The target is a YdhG-like domain-containing protein, possibly just one domain of it. Its site is a patch of strands and loops with helices alongside, which a 68-residue minibinder meets mainly through its second and third helices.

Target sequence: MKSEVAKSIDEYIGRFPKDVQDILQKVRSIIQKEAPEASEAISYAMPTFVQNGNLVHFAAYAKHIGFYALPSGNLAFQKEISKYKNGKGSIQFPLDEPIPYTLIKKIVKFRVSENLEKQKKKTQKKKTTNSKKPILKKS

Starting binder: SEQRERVRRMLEEASRYQYLFSDFDRFFVAELKDMLEKGDMDPDDYRFGDEILYEILQKVARKLRRQQ

Co-folded model of the target and the binder:
């Protein structure tokens, strides 16, 4: 039974061979630059960035980097993602090919905006619930 | 296999609490269901499933305690 989940992105990355560490640090750096207000965390046992909720997750596997930015992220970049093995909200970047850091940057930018909009709606909904009877705003 | 059955059981338990899922919880559960159905899971896939589902079940348990 696996009971030792890495407690930080540094600890997570340190568990891999040097060449994989270099790739993971570059992915981390690109996300930091695109989302400078995001904080780091570990969720689902993988590196996670948080800004108005979980933003993106990424992990290293035997032959690829897994990148997870929700189905909305995959849909928004469907054309650019189509050359990679992908699910609804997952993308696999092969380790034996160049990692598309510019694509990662674009997806992170989208997710930052999406989380902000979701947070605004959640805050607006909470204020309406707290202050009065539920007269739903239709907008 | 034993790994497959473990992930299947955890997935079934987690799915009973879909109303408590976050966006990422919902996405990861859907991804794992698809992987199990296709049947081509390797050791990384089983580790992925185990780690995802453990966290989801932990969060569900915490939320259920707060409702009591």
């Amino acid at each position: 039974m696996k009971s030792e989940v890495a407690k930080s992105i540094d600890e997570y990355i340190g568990r891999f061979p040097k060449d994989v560490q270099d790739i993971l640090q570059k992915v981390r750096s690109i996300i930091q630059k695109e989302a400078p207000e995001a904080s780091e965390a570990i969720s689902y046992a993988m590196p996670t960035f948080v800004q108005n909720g979980n933003l993106v997750h990424f992990a290293a596997y035997a032959k690829h980097i897994g990148f997870y930015a929700l189905p909305s992220g995959n849909l928004a970049f469907q054309k650019e993602i189509s050359k990679y093995k992908n699910g609804k909200g997952s993308i696999q970047f092969p380790l034996d090919e160049p990692i598309p850091y510019t694509l990662i940057k674009k997806i992170v930018k989208f997710r930052v905006s999406e989380n902000l909009e979701k947070q605004k709606k959640k805050t607006q909904k909470k204020k309406t619930t707290n202050s009065k009877k539920p007269i739903l705003k239709k907008s | 296999s034993e790994q497959r059955e473990r992930v299947r059981r955890m997935l079934e338990e987690a799915s009973r609490y879909q109303y408590l899922f976050s966006d990422f919880d919902r996405f990861f559960v859907a991804e794992l269901k698809d992987m199990l159905e296709k049947g081509d899971m390797d050791p990384d896939d089983y580790r992925f499933g185990d780690e995802i589902l453990y966290e989801i079940l932990q969060k569900v348990a915490r939320k259920l305690r707060r409702q009591q």

At the outset, binder Phe24, Phe27 and Phe28 cover a surface that includes target Tyr44, His57, Tyr68 and Leu70, while the third helix runs past target Tyr44, Met46 and Tyr61. Every statement about binding here comes from predicted structures, with nothing measured. Each candidate modifies the best design so far, called the template, and is compared with it.

## Candidate 1

Asp44→Ser + Glu55→Val gives a predicted gain. Both sit in the third helix. Val55 stays against target Tyr44 but gives up the glutamate's backbone hydrogen bond, and Ser44 only grazes target Ala62, which the aspartate hydrogen-bonded. The binder shifts, and its Asp40 forms a salt bridge with target Lys85. Valine plausibly suits the tyrosine ring, but neither change can take sole credit. This becomes the template.

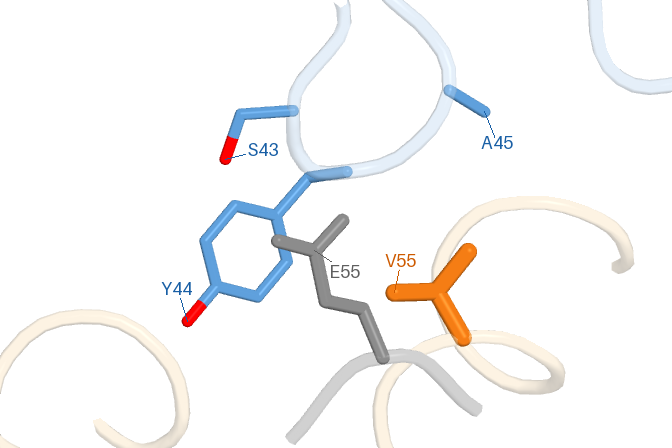
Glu55→Val beside target Ser43, Tyr44 and Ala45, with the old side chain gray, the new one orange and target residues blue. The close-ups each come from a single predicted structure, whose polar contacts are dashed; the text counts only contacts that most of the models share.

## Candidate 2

With Arg47→Ala + Ile52→Thr, computed binding drops sharply. Alanine forfeits the salt bridge to target Glu4. Threonine, smaller and more polar than isoleucine, still reaches target Tyr44 but no longer Met46. Either loss could be responsible.

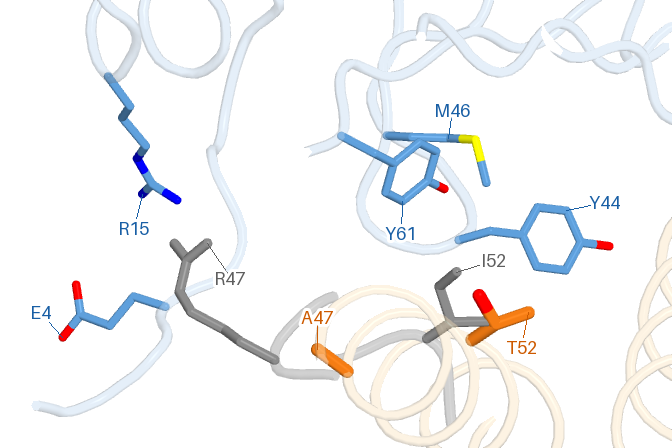
Ile52→Thr and Arg47→Ala with target Glu4, Arg15, Tyr44 and Met46.

## Candidate 3

Phe48→Gln ranks higher. The phenylalanine lay against target Phe16 and Tyr61. Glutamine keeps the Tyr61 contact and hydrogen-bonds to target Tyr12 and the Ala45 backbone, suggesting that this spot has polar partners a bare ring cannot satisfy. Binder Glu51 also pairs with target Arg15. Gln48 joins the template.

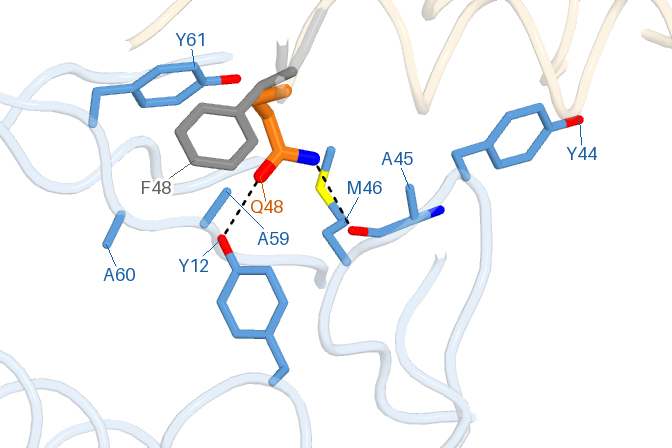
Phe48→Gln among target Tyr12, Ala45, Met46 and Tyr61.

## Candidate 4

Glu31→Phe brings a large predicted loss. From the second helix, the glutamate hydrogen-bonds to target Ser90 and the backbone of Lys88 and Gly89. Phenylalanine rests on target Tyr68 and Ser90 but cannot replace those bonds, so this loop appears to need an acceptor more than a hydrophobic cover.

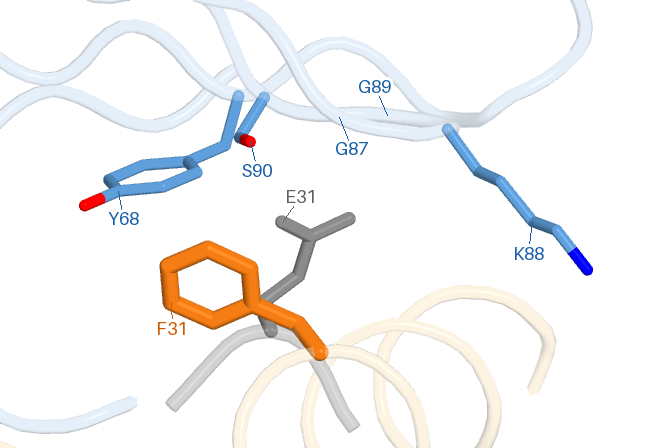
Glu31→Phe beside target Tyr68 and the Gly87 to Ser90 stretch.

## Candidate 5

Predicted affinity is much lower for Ile56→Trp. Both side chains touch target Tyr44, so the larger ring finds no new partner. Meanwhile, binder Asp25 loses its backbone hydrogen bond to that tyrosine. The extra bulk may disturb how both helices fit around it.

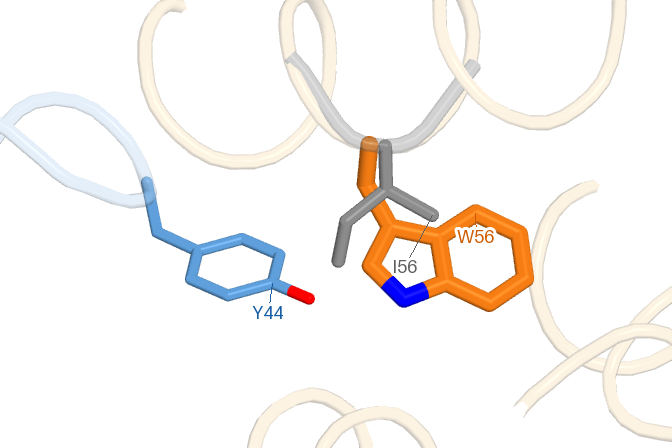
Ile56→Trp next to target Tyr44.

## Candidate 6

Met35→Glu + Gln48→Met is expected to be a weaker binder. Glu35 trades contact with target Tyr61 for a hydrogen bond to target Gln92, which binder Asp40 stops bonding. Met48 still touches Tyr61 but lacks glutamine's bonds to target Tyr12 and Ala45. This pair alone cannot tell us which matters.

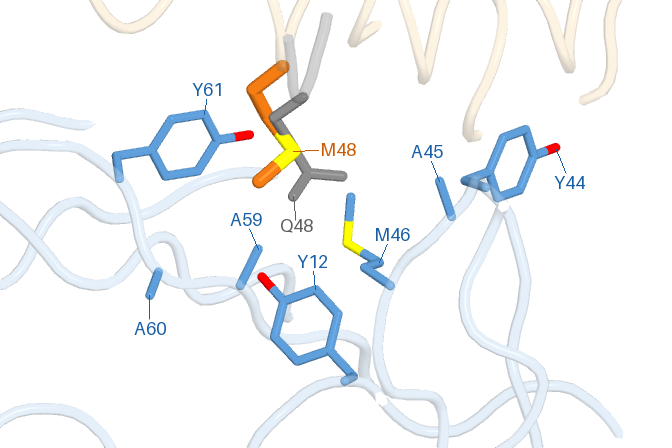
Gln48→Met with target Tyr12, Ala45 and Tyr61.

## Candidate 7

Asp42→Ile + Asp45→Phe ranks far lower. Asp42, in the binder's loop, had a salt bridge with target Lys63, and Asp45 hydrogen-bonded to the target Ala62 backbone. Neither hydrophobic replacement holds a steady contact, and the binder repositions. This edge seems to favor small polar groups.

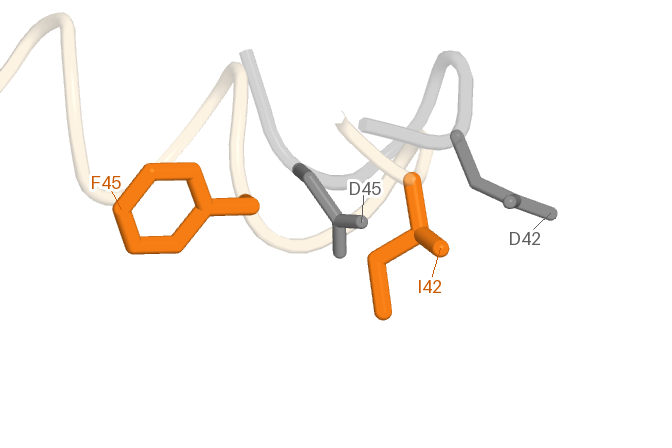
Asp45→Phe and Asp42→Ile, with the old binder overlaid on the new pose and no target residue near enough to draw.

## Candidate 8

For Phe24→Trp + Glu31→Arg, the predicted loss is large. Tryptophan keeps the old contacts and extends to target His57 and Tyr68. Arginine touches target Ser90 but loses the glutamate's hydrogen bonds. That echoes Glu31→Phe and makes position 31 the likelier cause, although tryptophan may contribute.

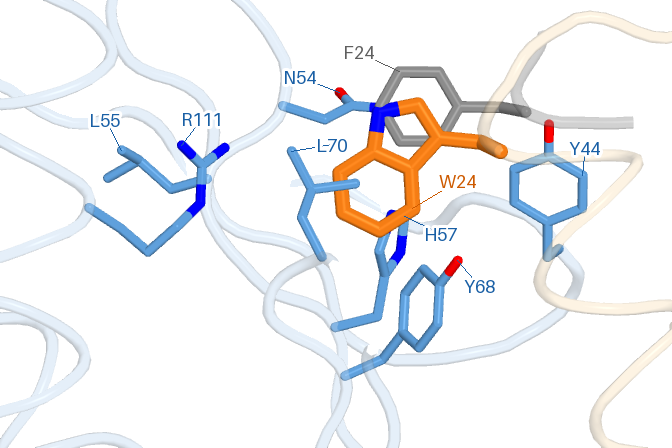
Phe24→Trp among target Tyr44, Asn54, His57, Tyr68 and Leu70.

## Candidate 9

Ser44→Phe sends computed binding far down. Where serine only brushed target Ala62, the ring reaches target Phe16 and Tyr61. However, binder Asp42 loses its close fit with target Lys63, and binder Glu31 its bond to target Gly89. A bulky residue here may unsettle the wider interface.

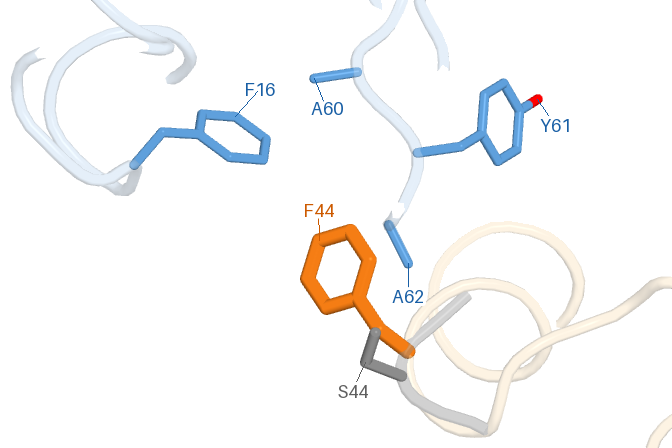
Ser44→Phe near target Phe16, Tyr61 and Ala62.

## Candidate 10

Predicted affinity is lower with Phe27→Met + Lys38→Arg. Methionine retains target Tyr68 and Gly89 but misses Leu70 and Pro71, which the broad ring covered. Arg38 gives up lysine's hydrogen bond to the target Asn86 backbone and sits near the like charge of target Lys85. Both could be costly.

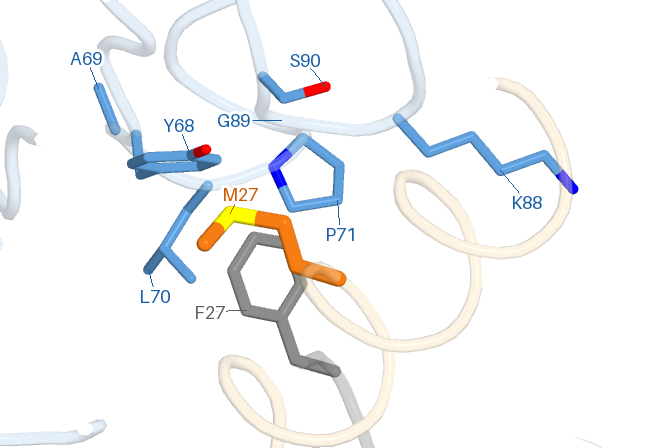
Phe27→Met with target Tyr68, Leu70, Pro71 and Gly89.

## Candidate 11

Met35→Glu alone is a predicted loss. Again it leaves target Tyr61 and bonds to target Gln92 in place of binder Asp40, while binder Asp42 loses its salt bridge to target Lys63. Another acid near these aspartates may be unwelcome. This change could account for candidate 6, leaving the effect of Met48 unresolved.

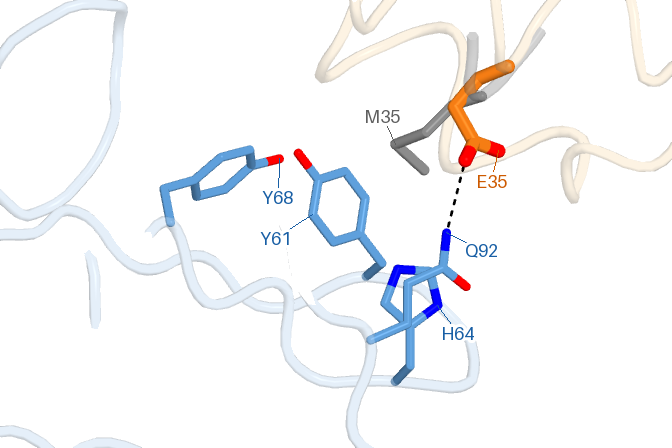
Met35→Glu near target Tyr61, His64, Tyr68 and Gln92.

## Candidate 12

Phe24→Tyr + Phe28→Tyr is expected to be a much weaker binder. Both rings keep their neighbors, and Tyr28 even hydrogen-bonds to target His57, although binder Ile52 loses target Met46. The contacts hardly explain so large a drop. Burying a hydroxyl could be costly, but the two changes are not separated.

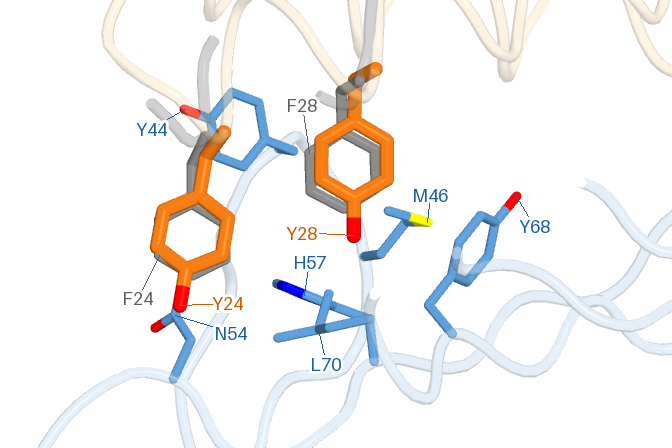
Phe28→Tyr and Phe24→Tyr with target Tyr44, Met46, Asn54, His57, Tyr68 and Leu70.

## Candidate 13

Computed binding falls steeply with Arg47→Glu. In this template the arginine sits near target Arg15, so reversing its charge might seem helpful. Yet glutamate only skims target Lys2 and Ser3, and binder Gln48 loses its bond to the target Ala45 backbone. Simple charge matching does not explain this result.

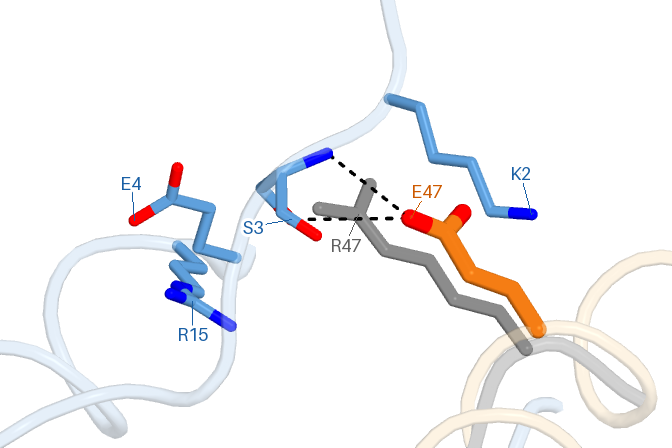
Arg47→Glu near target Lys2, Ser3, Glu4 and Arg15.

## Candidate 14

Asp45→Glu + Gln48→Glu produces a large predicted loss. The longer acid at 45 leaves target Tyr61 and Ala62 and barely reaches Gln92. Glu48 stays on Tyr61 without the bonds to target Tyr12 and Ala45. Unlike glutamine, its side chain cannot donate a hydrogen bond to a backbone carbonyl, which may be part of the cost.

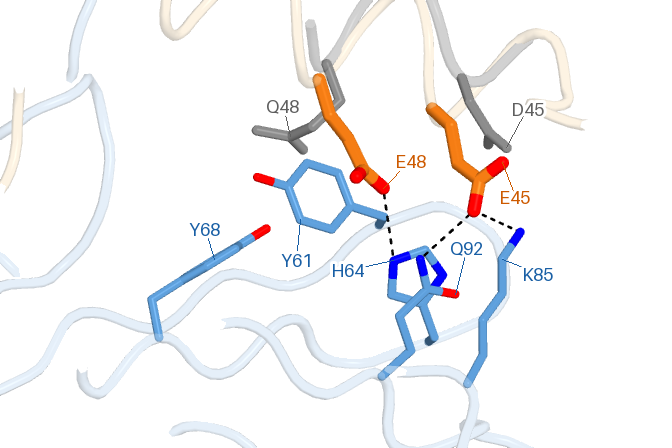
Gln48→Glu and Asp45→Glu near target Tyr61, His64 and Gln92, with the old binder overlaid on the new pose.

## Candidate 15

Predicted affinity is higher with Phe24→Glu. Glutamate preserves the ring's contacts with target Tyr44, Asn54 and Leu70 and adds hydrogen bonds to target Asn54 and His57. Its carbon chain seems to provide enough packing while its tip satisfies polar neighbors. Binder Ser44 also settles against target Tyr61 and bonds to the Ala62 backbone. This is the new template.

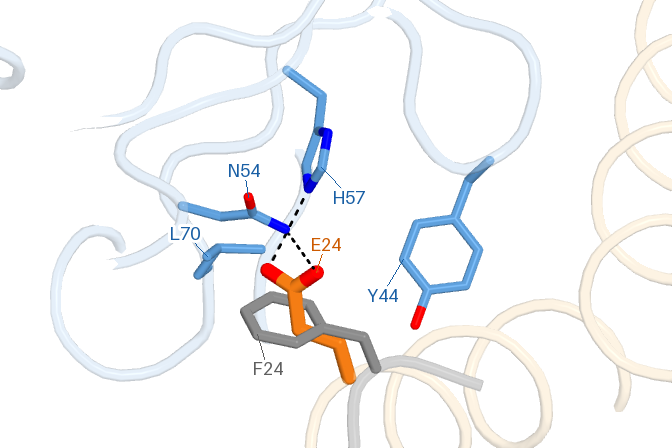
Phe24→Glu among target Tyr44, Asn54, His57 and Leu70.

## Candidate 16

Phe27→Glu + Asp45→Glu ranks lower. Glu27 keeps only target Pro71, abandoning Tyr68, Leu70 and Gly89, while Glu45 stays on target Tyr61 and adds His64. Unlike at position 24, the acid at 27 finds no hydrogen bond to offset the missing ring. That is a likely cause, though not an isolated one.

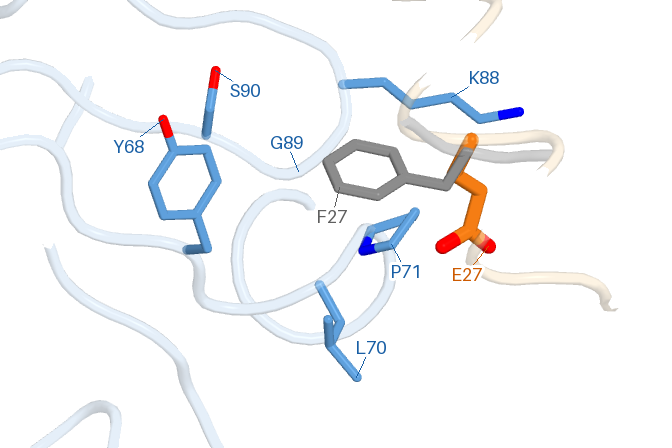
Phe27→Glu with target Tyr68, Leu70, Pro71 and Gly89.

## Candidate 17

Ser22→Ala leaves computed binding about the same. This loop serine only grazes target Tyr44, and alanine makes no lasting contact, so little seems to be at stake. The template keeps serine.

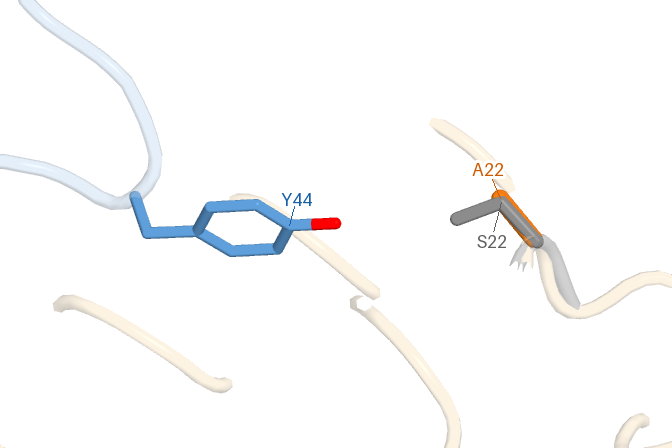
Ser22→Ala near target Tyr44.

## The resulting design

The best design is candidate 15, carrying Phe24→Glu + Asp44→Ser + Phe48→Gln + Glu55→Val. Its predicted affinity is far higher than the starting binder's, and its interface is modelled with confidence.

Final binder: SEQRERVRRMLEEASRYQYLFSDEDRFFVAELKDMLEKGDMDPSDYRQGDEILYVILQKVARKLRRQQ

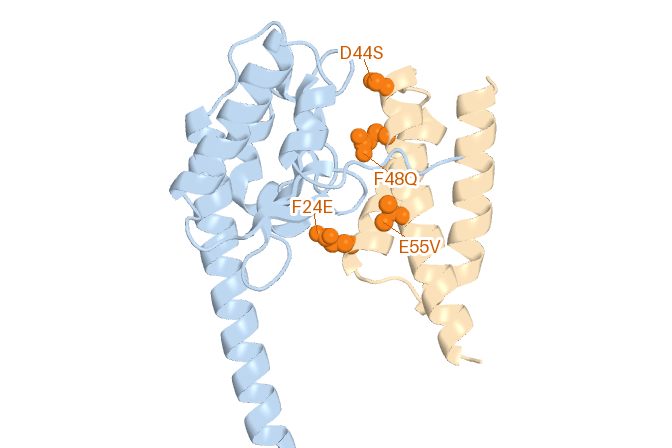
The final complex, with the target pale blue, the binder pale orange and side chains that differ from the start as orange spheres.

The predictions favor a binder that surrounds target Tyr44, with modest aliphatic side chains at 52, 55 and 56 and hydrogen bonds from Asp25 and Lys59. Binder Phe27 and Phe28 cover the surface around target Tyr68 and look worth keeping, though they were only changed in pairs with other positions. Beside this core, the predictions favor glutamate at 24 for target Asn54 and His57, and at 31 for the target's Lys88 to Ser90 stretch.

Near target Tyr61 and Ala62, they favor a small residue at 44 and glutamine over phenylalanine at 48, although the final model no longer shows that glutamine's hydrogen bonds. Binder Asp42, Asp45 and Arg47 are best left in place. Avoid bulky rings at 31, 44 and 56, and acids at 35 and 47. None of the added aromatic rings comes with a predicted gain, even when it reaches more of the target.